Q: The target is Chromosomal replication initiator DnaA C-terminal domain-containing protein, from Prokaryotic dsDNA virus sp.

Target sequence: MIQKEINKIKFIAEQYLDIPLGSIDGEKRTRDISLARMVVGAFIICDLDISIGKACKLLNRDRTSFYFYQKKYKEYMSDCKIYPEYIELYNFIHDTYMNDQKSLLKDANTKNWLYKLETVKNHQKIIDRKMKQIEKEAKMLGI

Starting nanobody, numbered sequentially along the chain: QVQLVESGGGLVQPGRSLRLSCAASGYTGKIYYMAWYRQAPGKQRELVASILSGGLTNYADSVKGRFTISRDNGKNTVYLQMNSLKPEDTAVYYCNVGANLYWGQGTQVTVSS

This is the structural model for those sequences.
């Protein structure tokens, strides 16, 4: 069940930043995606007290990544002027995840919205596969 | 320096409407979270409505169906349309940006016959 809780936290972060679902688990390193990874990683080990060893498995990231997340947590939480968006996201995740699970579960629109987002994510995967096939065909034709 | 300027408060009769506005200036970066809170005399400040940059909204149960939050991302401005106002809505309304990080000075809304 702990993986479901991690998935909720990732979802909350991706929604807050308005980035595509699955961005945290992907390979892109844009500013907002990197911010999401740092905060989610820090929240898991610092707030939920999950060991770095377990967190590595849950997020499929190496131990070096979590040492970096922990270092940045200490730095950014020490002074809100250094990286205000870090603190804003951290606080939003904390309040949303910890304070009102009942409100999130009671909101049928939230559940329907989660289904719609999963559907869009799956459609994007299909589009990506088709684009790669078209690119392969173009290379074979010498275009 | 971040500044939040609320406007649109006032005295109105029950059943009438008001529209609050809050413009944020001096904020560096993207504003992800904008919200309205309110505080009645002798009571704790409570969330009224919030909106994320992607458009996702959340409302207090007491205002659902009567109040609508919206935002203009190009102007960094959040709005609260308050319909069917009740005396219980009487409070100072505060604009909030950055998940409780920045607050406006508040605008008074009074609903009285």
């Amino acid at each position: 069940m702990i993986q479901k809780e991690i998935n909720k936290i990732k979802f909350i972060a991706e929604q807050y930043l308005d980035i595509p679902l699955g961005s945290i688990d992907g390979e892109k390193r844009t500013r907002d995606i990197s911010l999401a990874r740092m905060v989610v990683g820090a929240f898991i080990i610092c707030d939920l007290d999950i060991s770095i060893g377990k967190a590595c498995k849950l997020l499929n990231r190496d131990r070096t990544s979590f040492y970096f997340y922990q270092k940045k947590y200490k730095e950014y939480m020490s002074d809100c002027k250094i990286y205000p968006e870090y603190i804003e996201l951290y606080n939003f995740i904390h309040d949303t995840y910890m304070n009102d699970q009942k409100s999130l579960l009671k909101d049928a629109n939230t559940k329907n919205w989660l289904y719609k987002l999963e559907t869009v994510k799956n459609h994007q995967k299909i589009i990506d596969r088709k684009m790669k096939q078209i690119e392969k065909e173009a290379k074979m034709l010498g275009i | 320096q971040v500044q939040l300027v609320e406007s649109g408060g006032g005295l109105v009769q029950p059943g009438r409407s008001l529209r609050l506005s809050c413009a944020a200036s001096g904020y560096t970066g993207k504003i992800y979270y904008m919200a309205w809170y309110r505080q009645a005399p002798g009571k704790q400040r409570e969330l009224v409505a919030s909106i994320l940059s992607g458009g996702l909204t959340n409302y207090a149960d007491s205002v659902k169906g009567r109040f609508t939050i919206s935002r203009d991302n190009g102007k960094n401005t959040v709005y609260l349309q308050m319909n069917s106002l009740k005396p219980e809505d009487t409070a100072v309304y505060y604009c909030n940006v950055g998940a409780n990080l920045y607050w406006g000075q508040g605008t008074q809304v009074t609903v009285s016959s």

A: The structures and binding effects, however plausible, are all computed rather than measured.

Q: What does Tyr33Trp + Ala99Ser do to the binder in the first trial?

A: In CDR1, Tyr33 rests against the target's Tyr16 and Phe92, while Ala99 in CDR3 grazes its Glu88, Asn91 and Phe92. The variant ranks worse, so the starting design remains the running best. No reliable pose emerges. A larger ring or a new hydroxyl may fit poorly beside the target's Phe92.

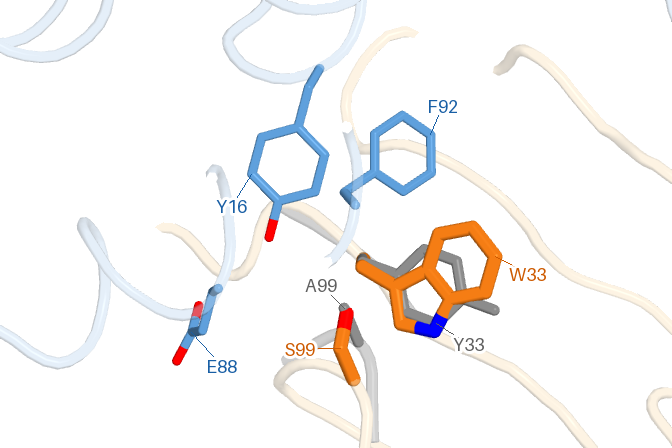
Tyr33Trp + Ala99Ser laid onto the earlier pose near Tyr16, Glu88 and Phe92, with old side chains gray, new ones orange and target residues blue. These views use one predicted model apiece and draw its polar contacts as dashes; the text counts only contacts that most of the models share.

Q: How about Tyr27Arg + Gly98Ser?

A: The binder's Tyr27 hydrogen-bonds to the target's Glu88, which Gly98 only brushes. Predicted affinity is lower, and the pair is dropped. Arginine might seem a natural partner for glutamate, but the pose is too uncertain to show whether they meet.

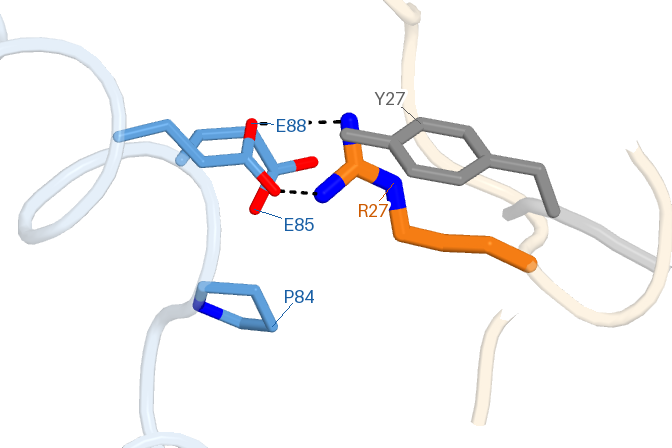
Tyr27Arg beside the target's Pro84, Glu85 and Glu88.

Q: And Gly29Tyr + Leu101Met?

A: Gly29 makes only glancing contact with the target's Glu85, and Leu101 leans on its Glu88. This is a large predicted gain, and it becomes the running best. Tyr29 lies against the target's Pro84, Glu85 and Glu88, hydrogen-bonding to Glu88, while Met101 reaches both Ile87 and Glu88. The ring and the flexible methionine probably cover more of this helix, though their contributions cannot be separated.

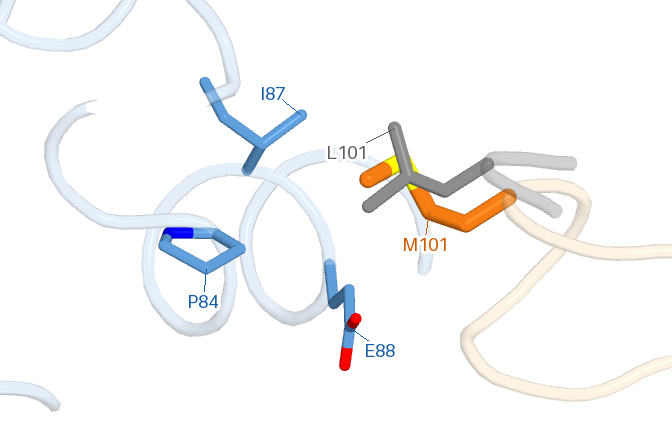
Leu101Met with the target's Pro84, Ile87 and Glu88.

Q: What follows from Lys30Phe + Ala99Gly?

A: Lys30 skims the target's Leu17, and Ala99 now sits against its Phe92. The design ranks far worse and is set aside. It has no dependable pose to explain why, although glycine removes the methyl group that met Phe92 and may loosen the loop.

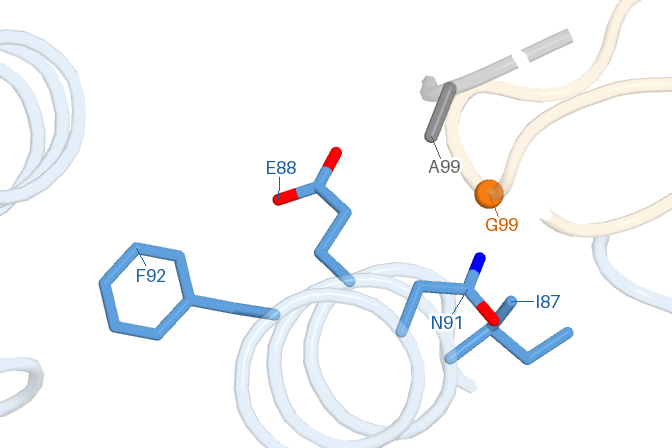
Ala99Gly near the target's Ile87, Glu88, Asn91 and Phe92.

Q: What about Tyr32Arg + Ala99Val?

A: The binder's Tyr32 lies on the target's Tyr16 and Leu17 and hydrogen-bonds to its Asp32, while Ala99 contacts Phe92. Predicted affinity is higher, and both swaps join the running best. Arg32 keeps that packing, forms a salt bridge with the target's Asp32 and hydrogen-bonds to the Leu17 backbone. Val99 nestles against the target's Asn91 and Phe92, with a hydrogen bond from its own backbone to Asn91. Charge pairing and a fuller hydrophobic fit could both help.

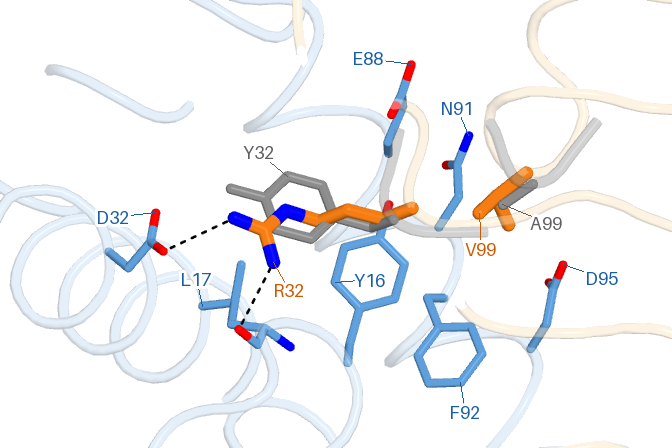
Tyr32Arg + Ala99Val among the target's Tyr16, Leu17, Asp32, Asn91 and Phe92.

Q: Where does Arg32Tyr + Val99Gly lead?

A: Arg32 holds the target's Tyr16, Leu17 and Asp32, and Val99 holds its Asn91 and Phe92. The result is a predicted loss, so the running best stands. Tyr32 still packs and hydrogen-bonds to the target's Asp32, but the salt bridge and the bond to Leu17 are gone. Gly99 has no lasting contact, and the binder's Asn100 loses its hydrogen bond to the target's Asp95. Both loops appear to lose some grip.

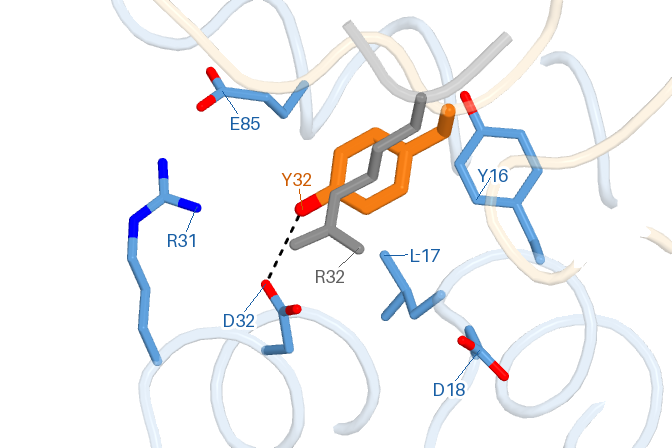
Arg32Tyr near the target's Tyr16, Leu17 and Asp32.

Q: How does Arg32Asn + Gly54Gln fare?

A: Arg32 pairs with the target's Asp32 and lies along Tyr16 and Leu17, while Gly54 in CDR2 just reaches its Asp18. The variant ranks far worse and is not kept. Its placement is uncertain. Asparagine lacks arginine's reach and charge, which may matter, but the added glutamine could also be responsible.

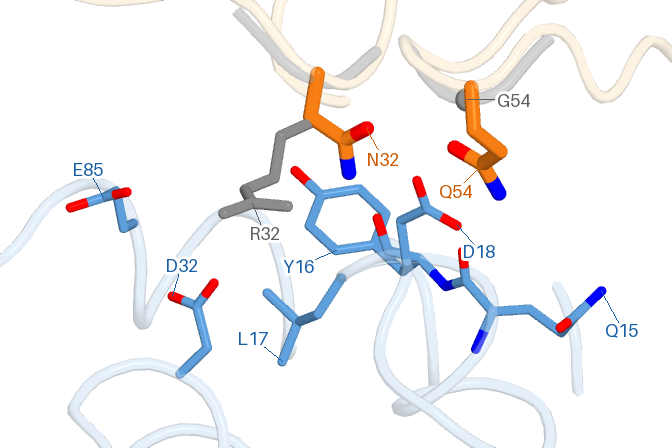
Arg32Asn + Gly54Gln laid onto the earlier pose by the target's Tyr16, Leu17, Asp18 and Asp32.

Q: What happens with Ser53Arg + Gly54Ser + Asn100Gly?

A: Ser53 has no consistent partner, Gly54 grazes the target's Asp18, and Asn100 hydrogen-bonds to its Asp95. This design ranks better, and all three swaps are carried forward. Ser54 now rests on Asp18, while neither Arg53 nor Gly100 makes steady contact. The contacts explain little here, since a hydrogen bond is lost, though extra positive charge might suit this acidic surface.

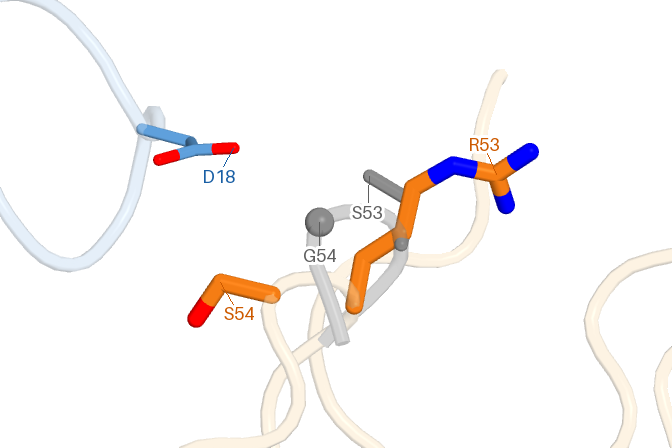
Ser53Arg + Gly54Ser with the target's Asp18.

Q: What does Tyr29Phe + Val99Ala change?

A: Tyr29 covers the target's Pro84, Glu85 and Glu88 and hydrogen-bonds to Glu88. Val99 now touches Glu88 as well as Asn91 and Phe92. Predicted affinity is lower, leaving the running best unchanged. Phe29 preserves the packing but has no hydroxyl for the bond. Ala99 keeps the backbone bond to Asn91 and rests on Asn91 and Phe92, but no longer on Glu88. Either weakened contact with Glu88 could account for the loss.

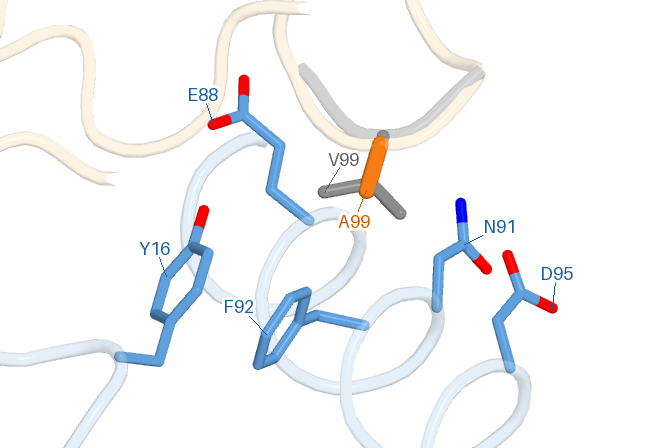
Val99Ala near the target's Glu88, Asn91 and Phe92.

Q: And Tyr27Phe + Tyr29Phe?

A: Both binder tyrosines hydrogen-bond to the target's Glu88, and Tyr29 also lies over Pro84 and Glu85. The predicted loss is large, and neither swap stays. No trustworthy pose is found. Since only the hydroxyls are removed, their bonds to Glu88 probably help anchor CDR1.

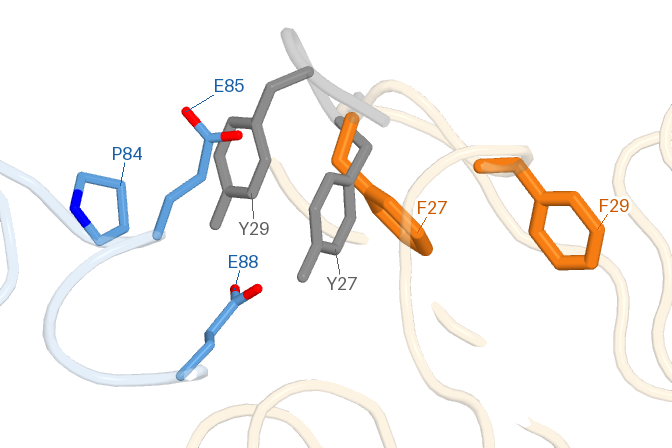
Tyr27Phe + Tyr29Phe laid onto the earlier pose by the target's Pro84, Glu85 and Glu88.

Q: How does Arg32Gln + Leu52Tyr compare?

A: Arg32 engages the target's Tyr16, Leu17 and Asp32, and Leu52 sits against its Tyr16 and Phe92. The pair ranks far worse and is discarded. The pose is unresolved, so any reason is tentative: glutamine cannot form the salt bridge, and tyrosine may fit the aromatic patch less well than leucine.

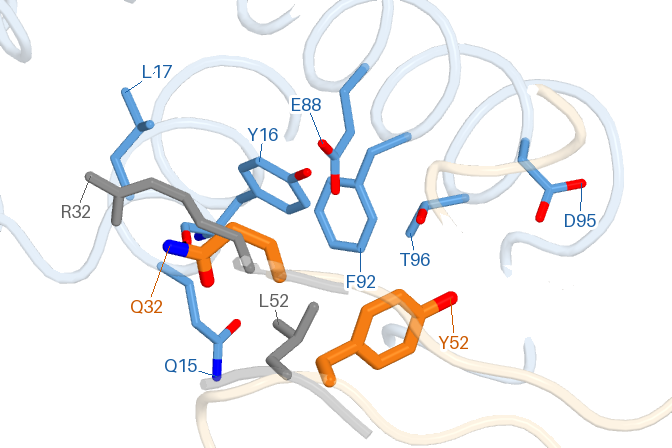
Arg32Gln + Leu52Tyr near the target's Tyr16, Leu17 and Phe92.

Q: What comes of Gly98Asn + Val99Tyr?

A: Gly98 brushes the target's Glu88, while Val99 contacts Glu88, Asn91 and Phe92 and bonds to Asn91 through its backbone. Predicted affinity is far lower, so the running best holds. Asn98 meets Glu88, and Tyr99 lies on Asn91, Phe92 and Asp95, trading the backbone bond for a hydrogen bond to Asp95.

Elsewhere, the binder's Lys30 and Arg32 gain salt bridges to the target's Asp32 and Glu85 respectively, but Arg32 nears the target's like-charged Arg31. The binder's Tyr29, Ser54 and Met101 come away from Pro84, Asp18 and Ile87 respectively. Added bulk seems to unsettle the wider interface, despite the new bonds.

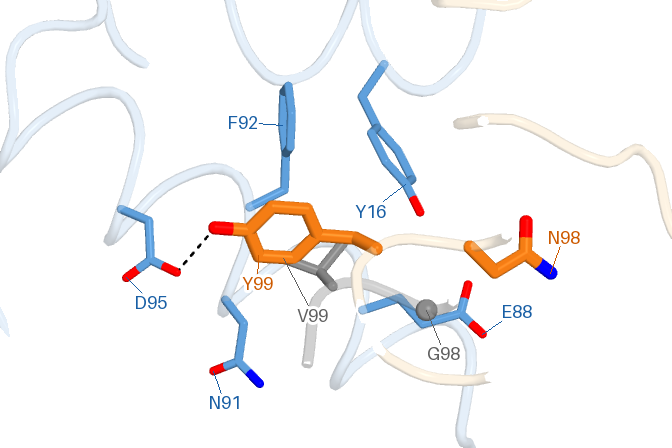
Gly98Asn + Val99Tyr near the target's Glu88, Asn91, Phe92 and Asp95.

Q: What about Tyr27Met + Tyr29Phe?

A: Each tyrosine hydrogen-bonds to the target's Glu88, with Tyr29 also resting on Pro84 and Glu85. This brings a large predicted loss and is not adopted. Met27 finds no steady partner, and Phe29 packs without bonding. The binder's Asn58 also loses its hydrogen bond to the target's Gln101. Hydrophobic side chains apparently cannot replace the hydroxyls at Glu88.

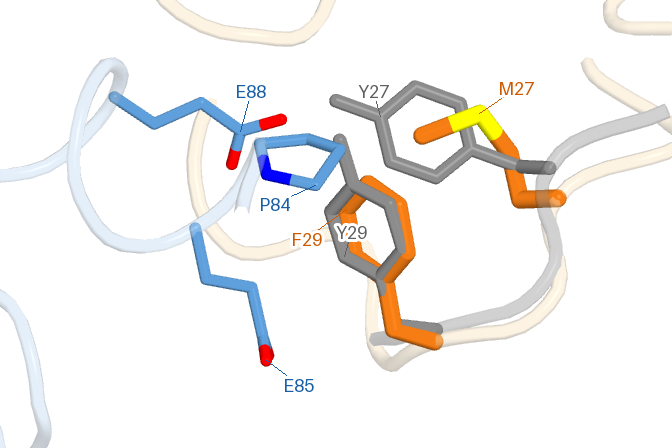
Tyr27Met + Tyr29Phe with the target's Pro84, Glu85 and Glu88.

Q: How does Tyr27His + Leu52Ile turn out?

A: Tyr27 bonds to the target's Glu88, and Leu52 lies against its Tyr16 and Phe92. The variant ranks far worse, and the running best is retained. His27 makes no stable contact. Ile52 keeps leucine's partners and adds the target's Gln15, while the binder's Tyr33 picks up Tyr16 and Ser54 leaves Asp18. Histidine may be too short to bond as tyrosine does, though isoleucine's branching could also contribute.

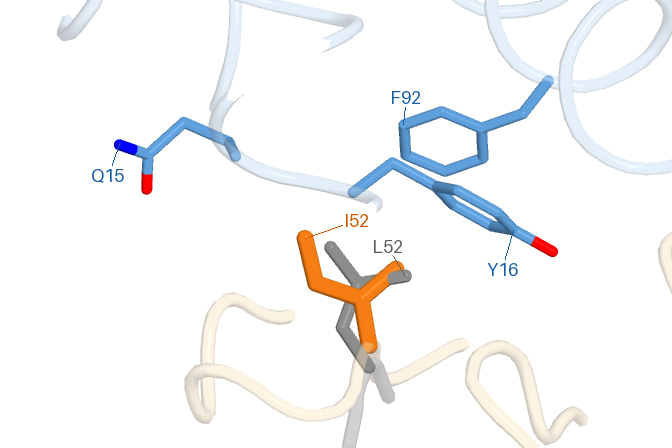
Leu52Ile by the target's Gln15, Tyr16 and Phe92.

Q: What is the effect of Gly98Ala + Val99Pro?

A: Gly98 skims the target's Glu88, and Val99 fits against Glu88, Asn91 and Phe92, with its backbone bonded to Asn91. Predicted affinity is much lower, so both swaps are dropped. The binder shifts, leaving Ala98 grazing the target's Tyr16 and Glu88, and Pro99 grazing Glu85 and Glu88. Leu52 and Ser54 now meet the target's Gln15, and the Gly100 backbone bonds to Glu88, but Tyr29 loses Pro84, Glu85 and its bond to Glu88. Proline has no backbone NH and restricts the chain, which may reshape CDR3.

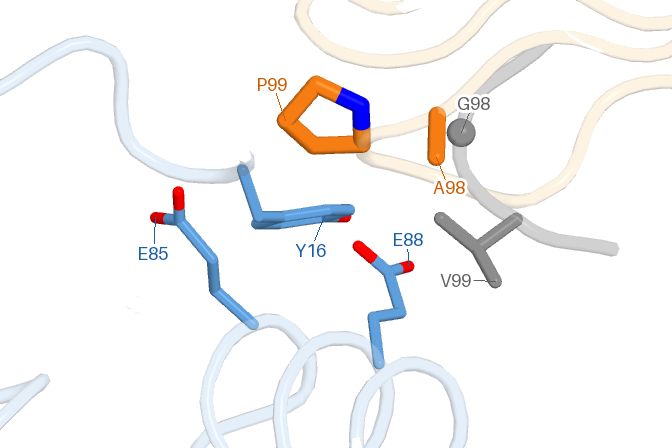
Gly98Ala + Val99Pro near the target's Tyr16, Glu85 and Glu88, with the old binder laid onto the new pose.

Q: And Arg32Tyr + Tyr33Arg?

A: Arg32 packs along the target's Tyr16 and Leu17, bonding to the Leu17 backbone and Asp32, while Tyr33 rests on Phe92. The exchange ranks far worse and is not kept. Tyr32 touches the target's Tyr16, Leu17 and Glu85 and hydrogen-bonds to Asp32, whose salt bridge passes to the binder's Lys30. Arg33 lies on the target's Tyr16 and Phe92, and Val99 loses its backbone bond to Asn91. The arginine probably does better facing an aspartate than sitting among rings with no acidic partner.

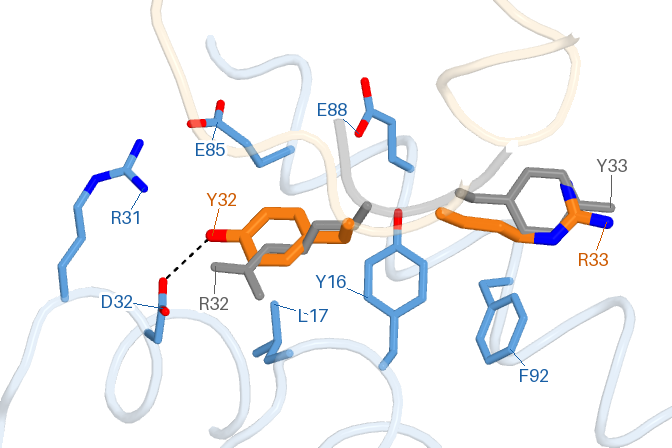
Arg32Tyr + Tyr33Arg near the target's Tyr16, Leu17, Asp32 and Phe92.

Q: Which design is best overall?

A: The one from the eighth trial, carrying Gly29Tyr + Tyr32Arg + Ser53Arg + Gly54Ser + Ala99Val + Asn100Gly + Leu101Met. It ranks far better than the start, and its interface is predicted with confidence.

Final sequence: QVQLVESGGGLVQPGRSLRLSCAASGYTYKIRYMAWYRQAPGKQRELVASILRSGLTNYADSVKGRFTISRDNGKNTVYLQMNSLKPEDTAVYYCNVGVGMYWGQGTQVTVSS

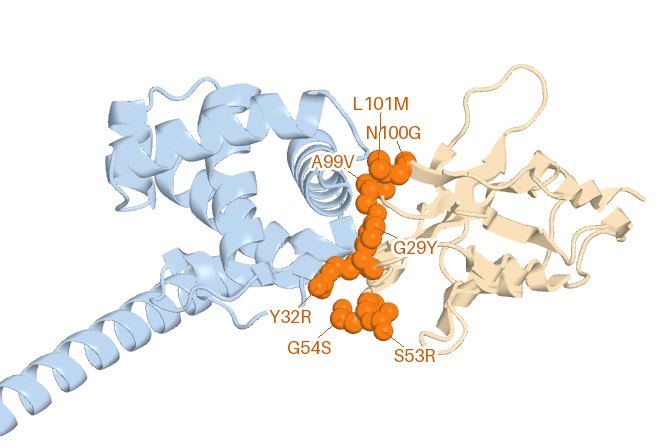
The whole final complex, with the target pale blue, the binder pale orange and side chains that differ from the start as orange spheres.

Q: What does this target want from a binder?

A: The predictions favor tyrosines at binder positions 27 and 29, both hydrogen-bonding to the target's Glu88, with Met101 alongside on Pro84, Ile87 and Glu88. They favor a long, positive side chain at 32, where arginine lies along the target's Tyr16 and Leu17 and pairs with its Asp32. Around the target's Phe92 they favor Tyr33, Leu52 and a compact hydrophobic residue at 99, valine, whose backbone bonds to Asn91. The binder's Ser54 and Asn58 add contacts with the target's Asp18 and Gln101.

They disfavor removing the hydroxyls at binder positions 27 and 29, losing the charge at 32, replacing Tyr33 or Leu52, adding a side chain at 98, and putting glycine, serine, proline or tyrosine at 99. Every trial combines swaps, so each single-position preference remains an inference.